The starting design is an antibody Fv that sits against helices and loops of an HTH gntR-type domain-containing protein from Sporosarcina.

Target: MFIEIDMDSEVPIYIQLMNGLIEAIANGTLQTGNTLPSVRALASDLGINMHTVNKTYRELEKKGLVQIIPKSGTIVQQRTVDEAKLQQFTHLIRPMMAELLANGLTEEQVHQLSSDIMISIKEGDQ

Starting design: VH: EVQLQESGAELVRPGTSVKMSCKAAGYTFTNKRLGWVKQRPGHGLEWIGDIRPGNGQTNYNEKFKGKATLTADTSSSTAYMQLSSLTSEDSALYYCARRRYRDNKLKAYWGQGTLVTVSA VL: DIVMTQSPASLSASVGETVTITCRASENIGYDLTWYQQKQGKSPQLLVYNARRLAEGVPSRFSGSGSGTQFSLKINSLQPEDFGSYYCQHDDLQGSTFGTGTKLEIK

Predicted complex (target, then binder):
Amino acid sequence: MFIEIDMDSEVPIYIQLMNGLIEAIANGTLQTGNTLPSVRALASDLGINMHTVNKTYRELEKKGLVQIIPKSGTIVQQRTVDEAKLQQFTHLIRPMMAELLANGLTEEQVHQLSSDIMISIKEGDQ
Amino acid sequence: EVQLQESGAELVRPGTSVKMSCKAAGYTFTNKRLGWVKQRPGHGLEWIGDIRPGNGQTNYNEKFKGKATLTADTSSSTAYMQLSSLTSEDSALYYCARRRYRDNKLKAYWGQGTLVTVSA
Amino acid sequence: DIVMTQSPASLSASVGETVTITCRASENIGYDLTWYQQKQGKSPQLLVYNARRLAEGVPSRFSGSGSGTQFSLKINSLQPEDFGSYYCQHDDLQGSTFGTGTKLEIK
Repeated sequence: MFIEIDMDSEVPIYIQLMNGLIEAIANGTLQTGNTLPSVRALASDLGINMHTVNKTYRELEKKGLVQIIPKSGTIVQQRTVDEAKLQQFTHLIRPMMAELLANGLTEEQVHQLSSDIMISIKEGDQ
Repeated sequence: EVQLQESGAELVRPGTSVKMSCKAAGYTFTNKRLGWVKQRPGHGLEWIGDIRPGNGQTNYNEKFKGKATLTADTSSSTAYMQLSSLTSEDSALYYCARRRYRDNKLKAYWGQGTLVTVSA
Repeated sequence: DIVMTQSPASLSASVGETVTITCRASENIGYDLTWYQQKQGKSPQLLVYNARRLAEGVPSRFSGSGSGTQFSLKINSLQPEDFGSYYCQHDDLQGSTFGTGTKLEIK
């Protein structure tokens, strides 16, 4: 078991599950070619609705992180990052970077914050 | 609490192989990288490689490809390193090691080391 | 592969002195640099991670600095227990590299 779901959180369950799976891919727990649990099995293990797991897997496929293969399972994809994908990430991150600077963080502090976050993803426990 | 216990010292002949172990406790063995490090007397630390025990995925320092083979047994929570075609340059202390980030702190955990002596 | 080069290779210093050890990476590694201390006959112990963060229990006389390709470990007011070897390390998900090492001796 590598995903914790907080049933009392205001964050929707499918977002929590999606973020947990994204971090597992990012830290190498799930690698290219690995198969995710079936929708039914994961829903049973976590005590959540199958529709929630299915929605999560579909969102991961939209992000290009997995491929859903009917009757065969959901498989972690070989990722490529092109310029269009980088522009998408830039759009998502820009408002947060602006807020950090508006709160008075220096450039060095923003870089250190980023490094702290990345080590927490790479070396954190589930 | 993470604990790494390594196997005992080895005295071996050139041209043979040796297999050492690192028994892990205090964390989910299958989920996280476990690394191996070489230290020769009078030399520094050299990273050999690491393994994710749950799926057997390994990364090797190019210098140790063909020399070291990393495996793991999830049922016993034990990682293994085999060194082949031993020479005197393989005489060293060998550590297993892991890092853990928890409670906003990074910690490093090292075994006590396995001393390998290759005697001509 | 990233090469990590430490300077100096060895250093003699007296108790109470301040010393600086440097680590140079062959390419930009951002802040992803760790410092270890290793005393004779012991396993390495974590001192600093992410270039500047002190590990738990490390005295404040230790400090790390730098980013990119140039990093330093500073030890203010050396104590007898500070003598030993020091290593920098870069570790990412695809591999790891240790620096060449610095031996700190009392004199």

Binder residues carry the prefix VH or VL, and unprefixed residues belong to the target. Numbering is sequential along each chain. VH arginines pair with acidic E123 and D125, while VL lies along the helix bearing H111, D116 and K122. All structures and binding effects here are computed, not measured. Each mutant is made from, and compared with, the baseline: the best design so far.

## Mutant 1: VL L93F

VL L93, in CDR-L3, rests against N27 and K122. Is predicted binding enhanced by VL L93F?

Result: Yes, enhanced, and this becomes the baseline. Phenylalanine keeps those contacts and reaches A26 and I121, probably covering this partly nonpolar patch more fully.

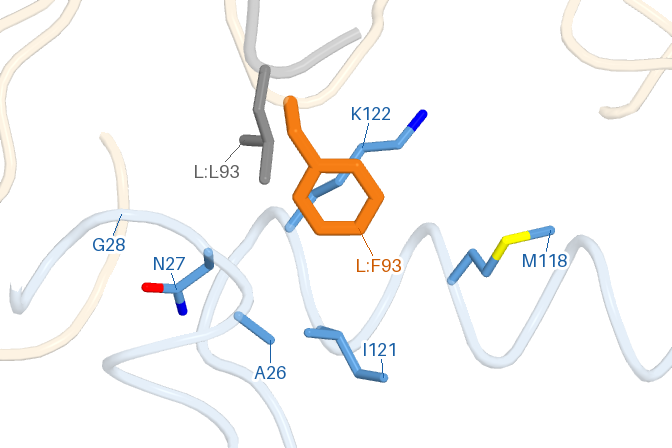
VL L93F near A26, N27, I121 and K122, with the old side chain gray, the new orange and target residues blue. In every panel, a dashed line is a polar contact in that particular model; a bond that most other predictions lack is treated as absent in the text.

## Mutant 2: VL F93N

VL F93 touches A26, N27, I121 and K122. Would VL F93N make the binder better?

Result: Probably not; the prediction looks worse. Asparagine hydrogen-bonds to the N27 backbone but leaves A26 and I121, apparently a poor trade for nonpolar packing.

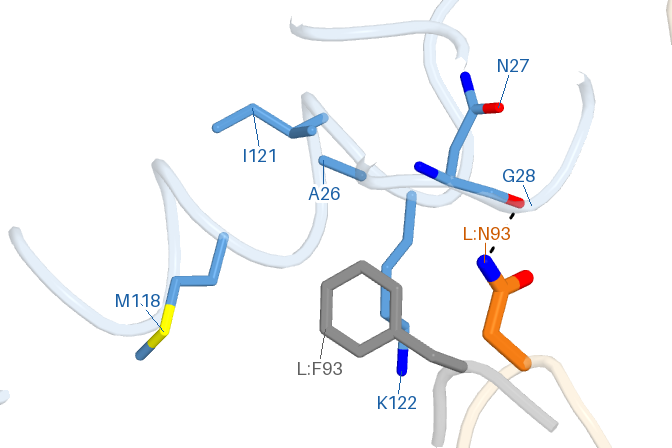
VL F93N beside A26, N27, I121 and K122.

## Mutant 3: VH G54W

VH G54, in CDR-H2, makes no lasting target contact. How would you describe the predicted impact of VH G54W?

Result: Negligible, most likely, so glycine stays. Tryptophan meets F2, but lost hydrogen bonds from VH R33 and VH R52 to the target backbone may offset that gain.

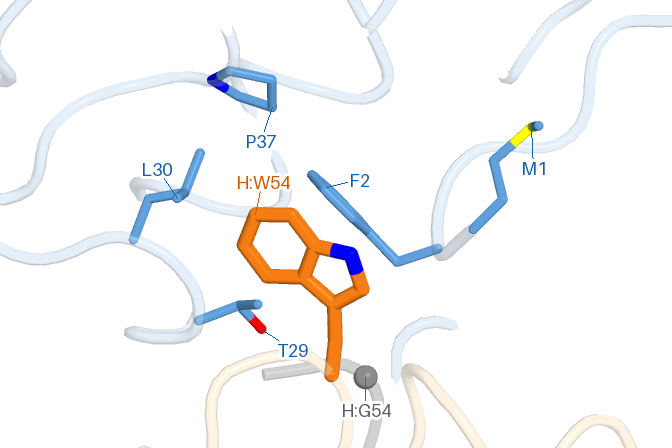
VH G54W near F2, T29 and L30.

## Mutant 4: VH Y101F

VH Y101, in CDR-H3, touches S120 and hydrogen-bonds to D116 and, through its backbone, D125. Would modelled binding be better or worse after VH Y101F?

Result: Neither, it should be similar, and tyrosine stays. The D116 hydrogen bond disappears with the hydroxyl, but the ring lies against D116, I119 and S120, which may compensate.

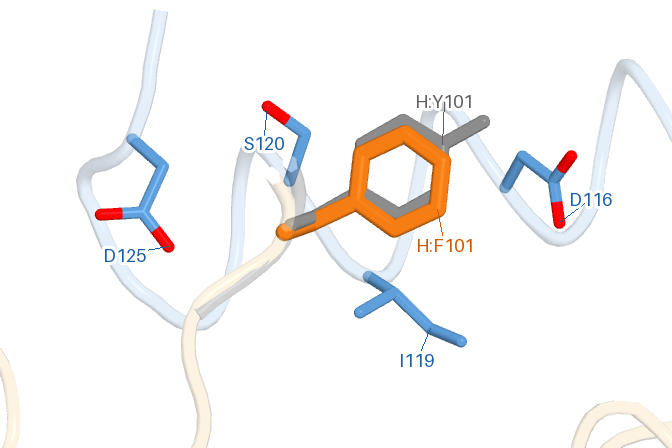
VH Y101F among D116, I119, S120 and D125.

## Mutant 5: VL Y49R

Framework residue VL Y49 only grazes D116 and I119. True or false: compared with the baseline, VL Y49R changes predicted binding very little.

Result: False; predicted binding improves, and the substitution is kept. Arginine forms a salt bridge with D116, which seems to outweigh VH Y101 losing its hydrogen bond there.

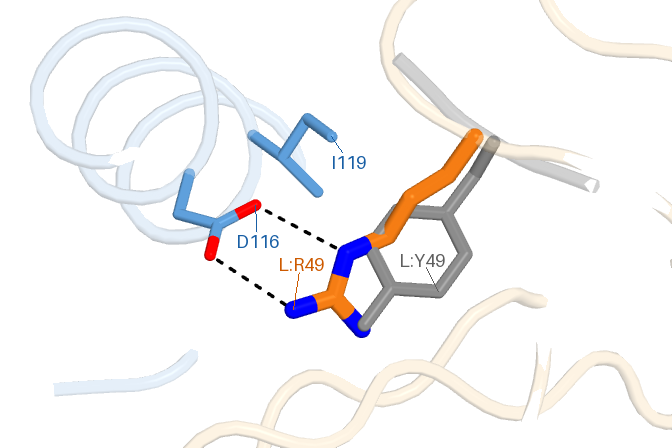
VL Y49R beside D116 and I119.

## Mutant 6: VH Q57N

VH Q57, in CDR-H2, leans on Q31 and hydrogen-bonds to it. Is computed binding enhanced by VH Q57N?

Result: No, diminished. The shorter amide bonds to N34 and the T29 backbone instead. The cost may lie elsewhere, as VH T28 leaves E4 and VH R33 loses its backbone bond to E123.

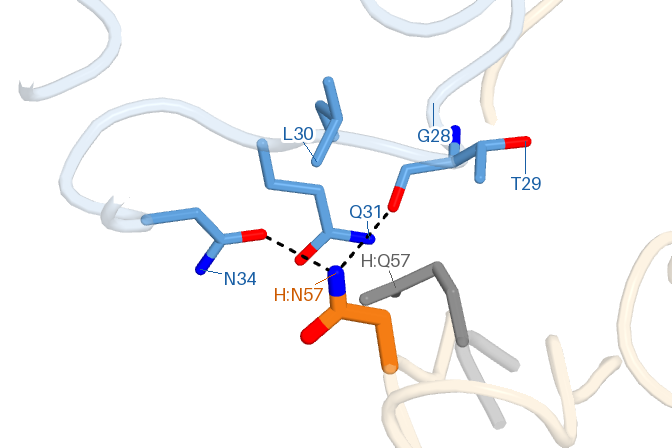
VH Q57N near T29, Q31 and N34.

## Mutant 7: VL Y31W

VL Y31, in CDR-L1, touches H111 and hydrogen-bonds to E108. Would VL Y31W make the binder better?

Result: Probably not; the prediction looks unchanged, and the baseline stands. Tryptophan spreads over E108, H111 and Q112, perhaps balancing the lost hydrogen bond with broader packing.

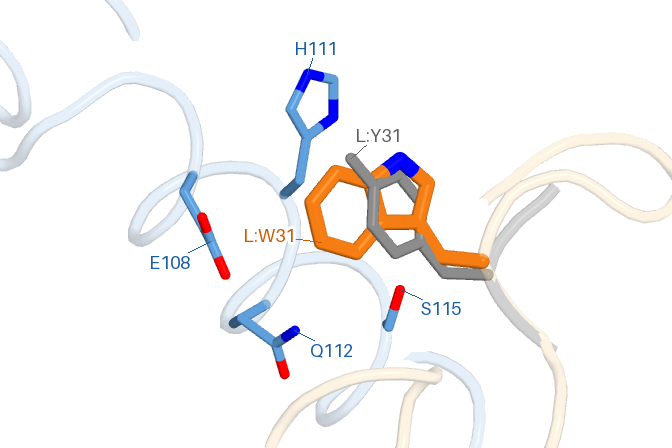
VL Y31W beside E108, H111 and Q112.

## Mutant 8: VL F93L

VL F93 still covers A26, N27, I121 and K122. How would you describe the predicted impact of VL F93L?

Result: Strongly negative, most likely. Leucine retains only N27 and K122, again suggesting that reaching A26 and I121 matters. VH T28 also loses hold of E4.

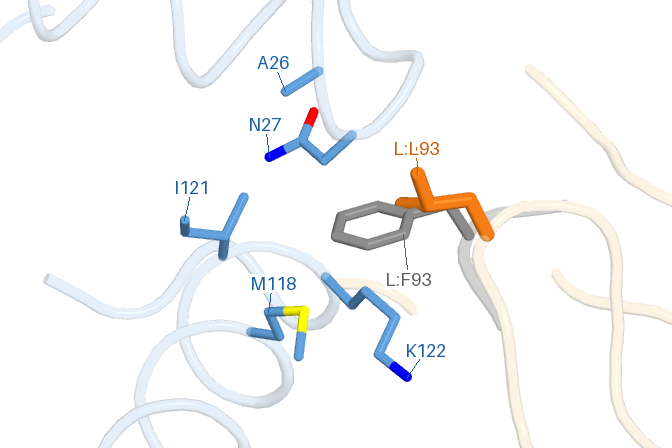
VL F93L near A26, N27, I121 and K122.

## Mutant 9: VH R33L

VH R33, in CDR-H1, holds E123 through a salt bridge, packing and a bond between backbones. Would modelled binding be better or worse after VH R33L?

Result: Much worse, apparently. The mutant cannot be placed reliably, so its contacts are unknown. Leucine's inability to pair with E123 is a plausible cause.

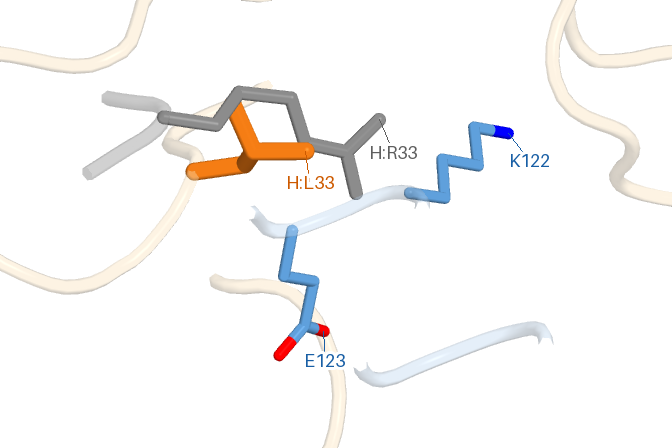
VH R33L beside K122 and E123.

## Mutant 10: VH N55T

VH N55, in CDR-H2, touches T29 and hydrogen-bonds to its backbone. True or false: VH N55T changes predicted binding very little.

Result: False; predicted binding improves, giving a new baseline. Threonine keeps the bond and also meets F2, whose ring probably suits its methyl group. VH Y101 regains its bond to D116.

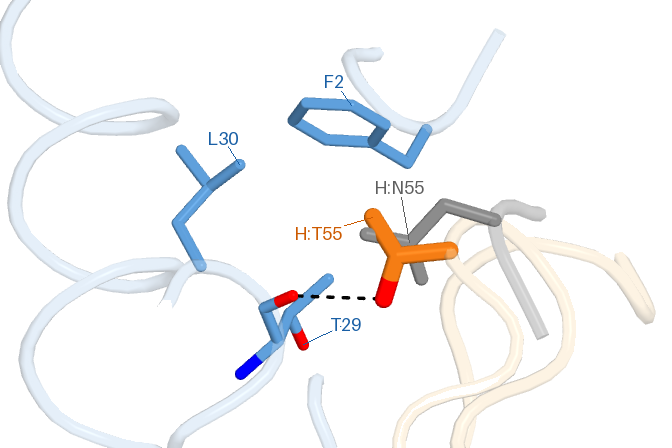
VH N55T near F2, T29 and L30.

## Mutant 11: VH G54W

VH G54 now brushes F2. Is computed binding enhanced by VH G54W on this baseline?

Result: No, essentially unaltered, so glycine stays. Tryptophan contacts F2, T29, L30 and P37, but VH T55 loses F2, suggesting that the neighbors compete for the same surface.

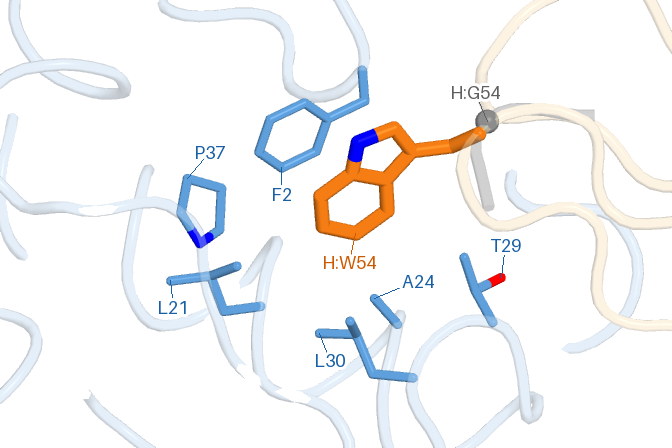
VH G54W among F2, T29, L30 and P37.

## Mutant 12: VH Y101F

VH Y101 again bonds to D116 and D125 and rests against S120. Would VH Y101F make the current binder better?

Result: Probably not; the prediction looks far worse. Phenylalanine keeps only a faint contact with D125. The hydroxyl may anchor the ring in this baseline, though the contacts do not explain why it is dispensable in mutant 4.

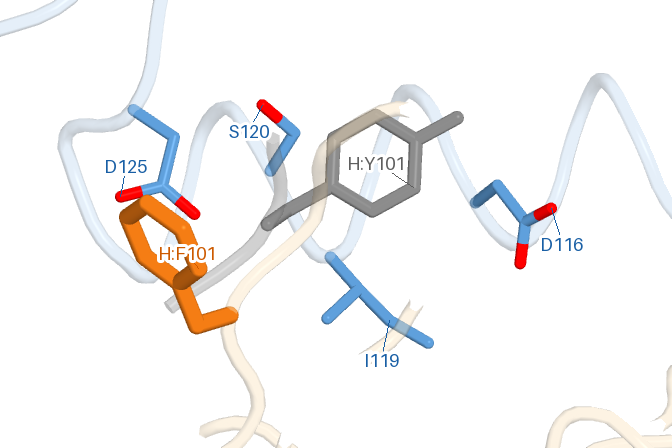
VH Y101F near D116, S120 and D125.

## Mutant 13: VH T55K

VH T55 sits against F2 and bonds to the T29 backbone. How would you describe the predicted impact of VH T55K?

Result: Strongly negative, most likely. Lysine finds no stable partner, the binder shifts, and CDR-H1 loses bonds to M1 and E4. A long, charged side chain probably fits poorly where compact, neutral ones can bond.

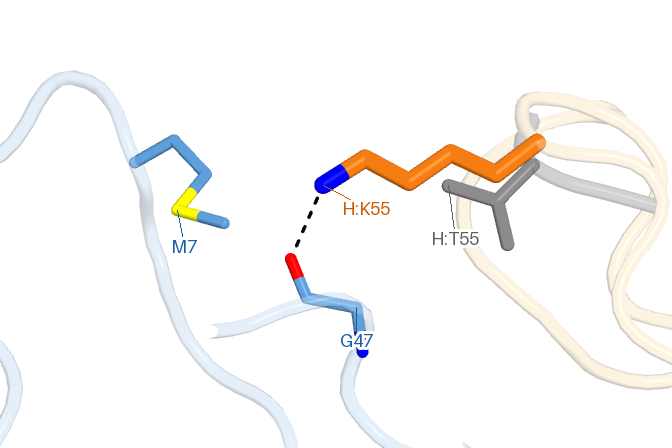
VH T55K with M7 and G47, the old binder overlaid on the mutant's pose.

## Mutant 14: VH R98Y

VH R98, in CDR-H3, forms a salt bridge with D125. Would modelled binding be better or worse after VH R98Y?

Result: Worse, apparently. Uncharged tyrosine scarcely reaches D125. VH K32 forms a salt bridge there instead, but this seems an incomplete replacement.

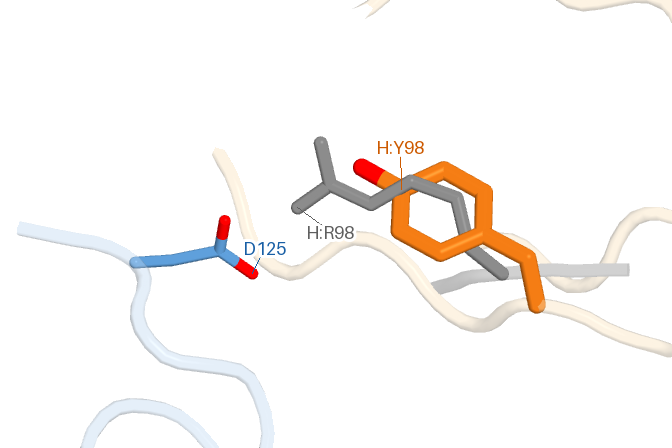
VH R98Y beside D125.

## Mutant 15: VL F93Y

VL F93 nestles against A26, N27, I121 and K122. True or false: VL F93Y changes predicted binding very little.

Result: False; predicted binding deteriorates sharply. No trustworthy arrangement of the complex emerges, so any reason is tentative, but the added hydroxyl may lack room or a polar partner.

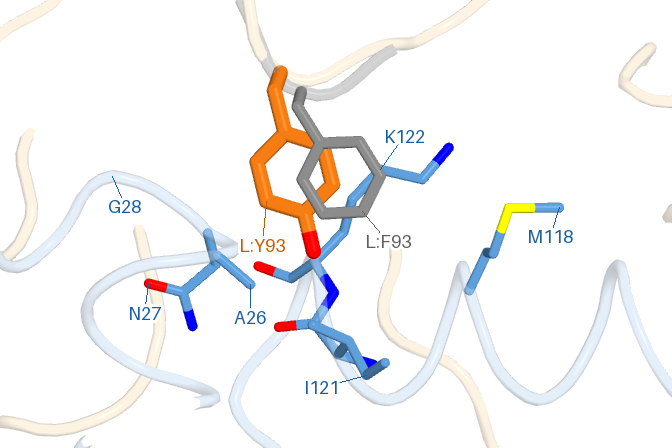
VL F93Y overlaid on the baseline pose, near A26, N27, I121 and K122.

## Mutant 16: VH R33K

VH R33 grips E123 with both side chain and backbone. Is predicted binding enhanced by VH R33K?

Result: No, greatly diminished. Lysine keeps the charge yet only skims K122 and E123. Together with the leucine mutant, this suggests that arginine's reach and flat, hydrogen-bonding guanidinium group matter.

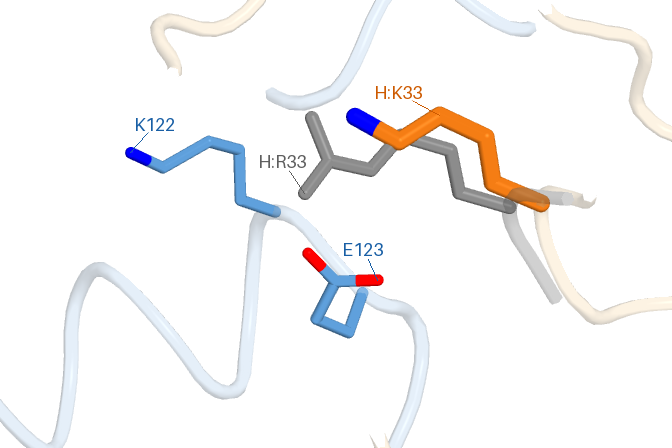
VH R33K near K122 and E123.

## What the predictions favor

The best design carries VL L93F, VL Y49R and VH N55T. It is predicted to bind far better than the start, with a confidently modelled interface.

Final design: VH: EVQLQESGAELVRPGTSVKMSCKAAGYTFTNKRLGWVKQRPGHGLEWIGDIRPGTGQTNYNEKFKGKATLTADTSSSTAYMQLSSLTSEDSALYYCARRRYRDNKLKAYWGQGTLVTVSA VL: DIVMTQSPASLSASVGETVTITCRASENIGYDLTWYQQKQGKSPQLLVRNARRLAEGVPSRFSGSGSGTQFSLKINSLQPEDFGSYYCQHDDFQGSTFGTGTKLEIK

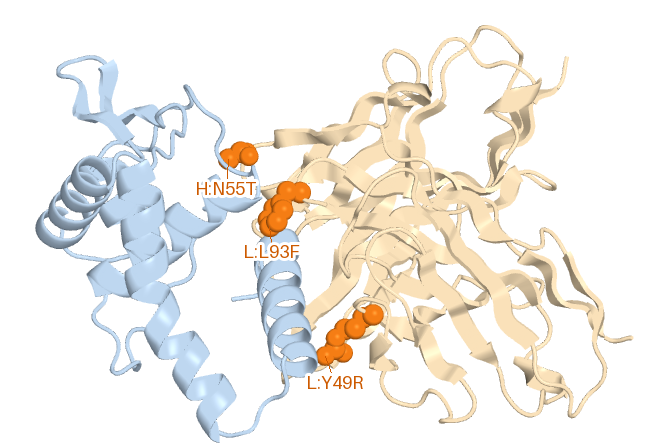
The final complex, with the target pale blue, the binder pale orange and the substituted side chains as orange spheres.

The predictions favor arginines facing the target's acidic residues: VH R33 at E123, VH R98 at D125 and framework VL R49 at D116. They also favor phenylalanine at VL 93 against A26 and I121, compact threonine at VH 55 to join F2 packing with a T29 backbone bond, and, in the final setting, tyrosine at VH 101 to bond with D116.

They argue against smaller or more polar residues at VL 93, lysine at VH 55, a shorter amide at VH 57, and giving up arginine at VH 33 or VH 98. Tryptophan at VH 54 or VL 31 adds contact without predicted benefit, so this target appears to reward precise fit and well-placed charge more than bulk.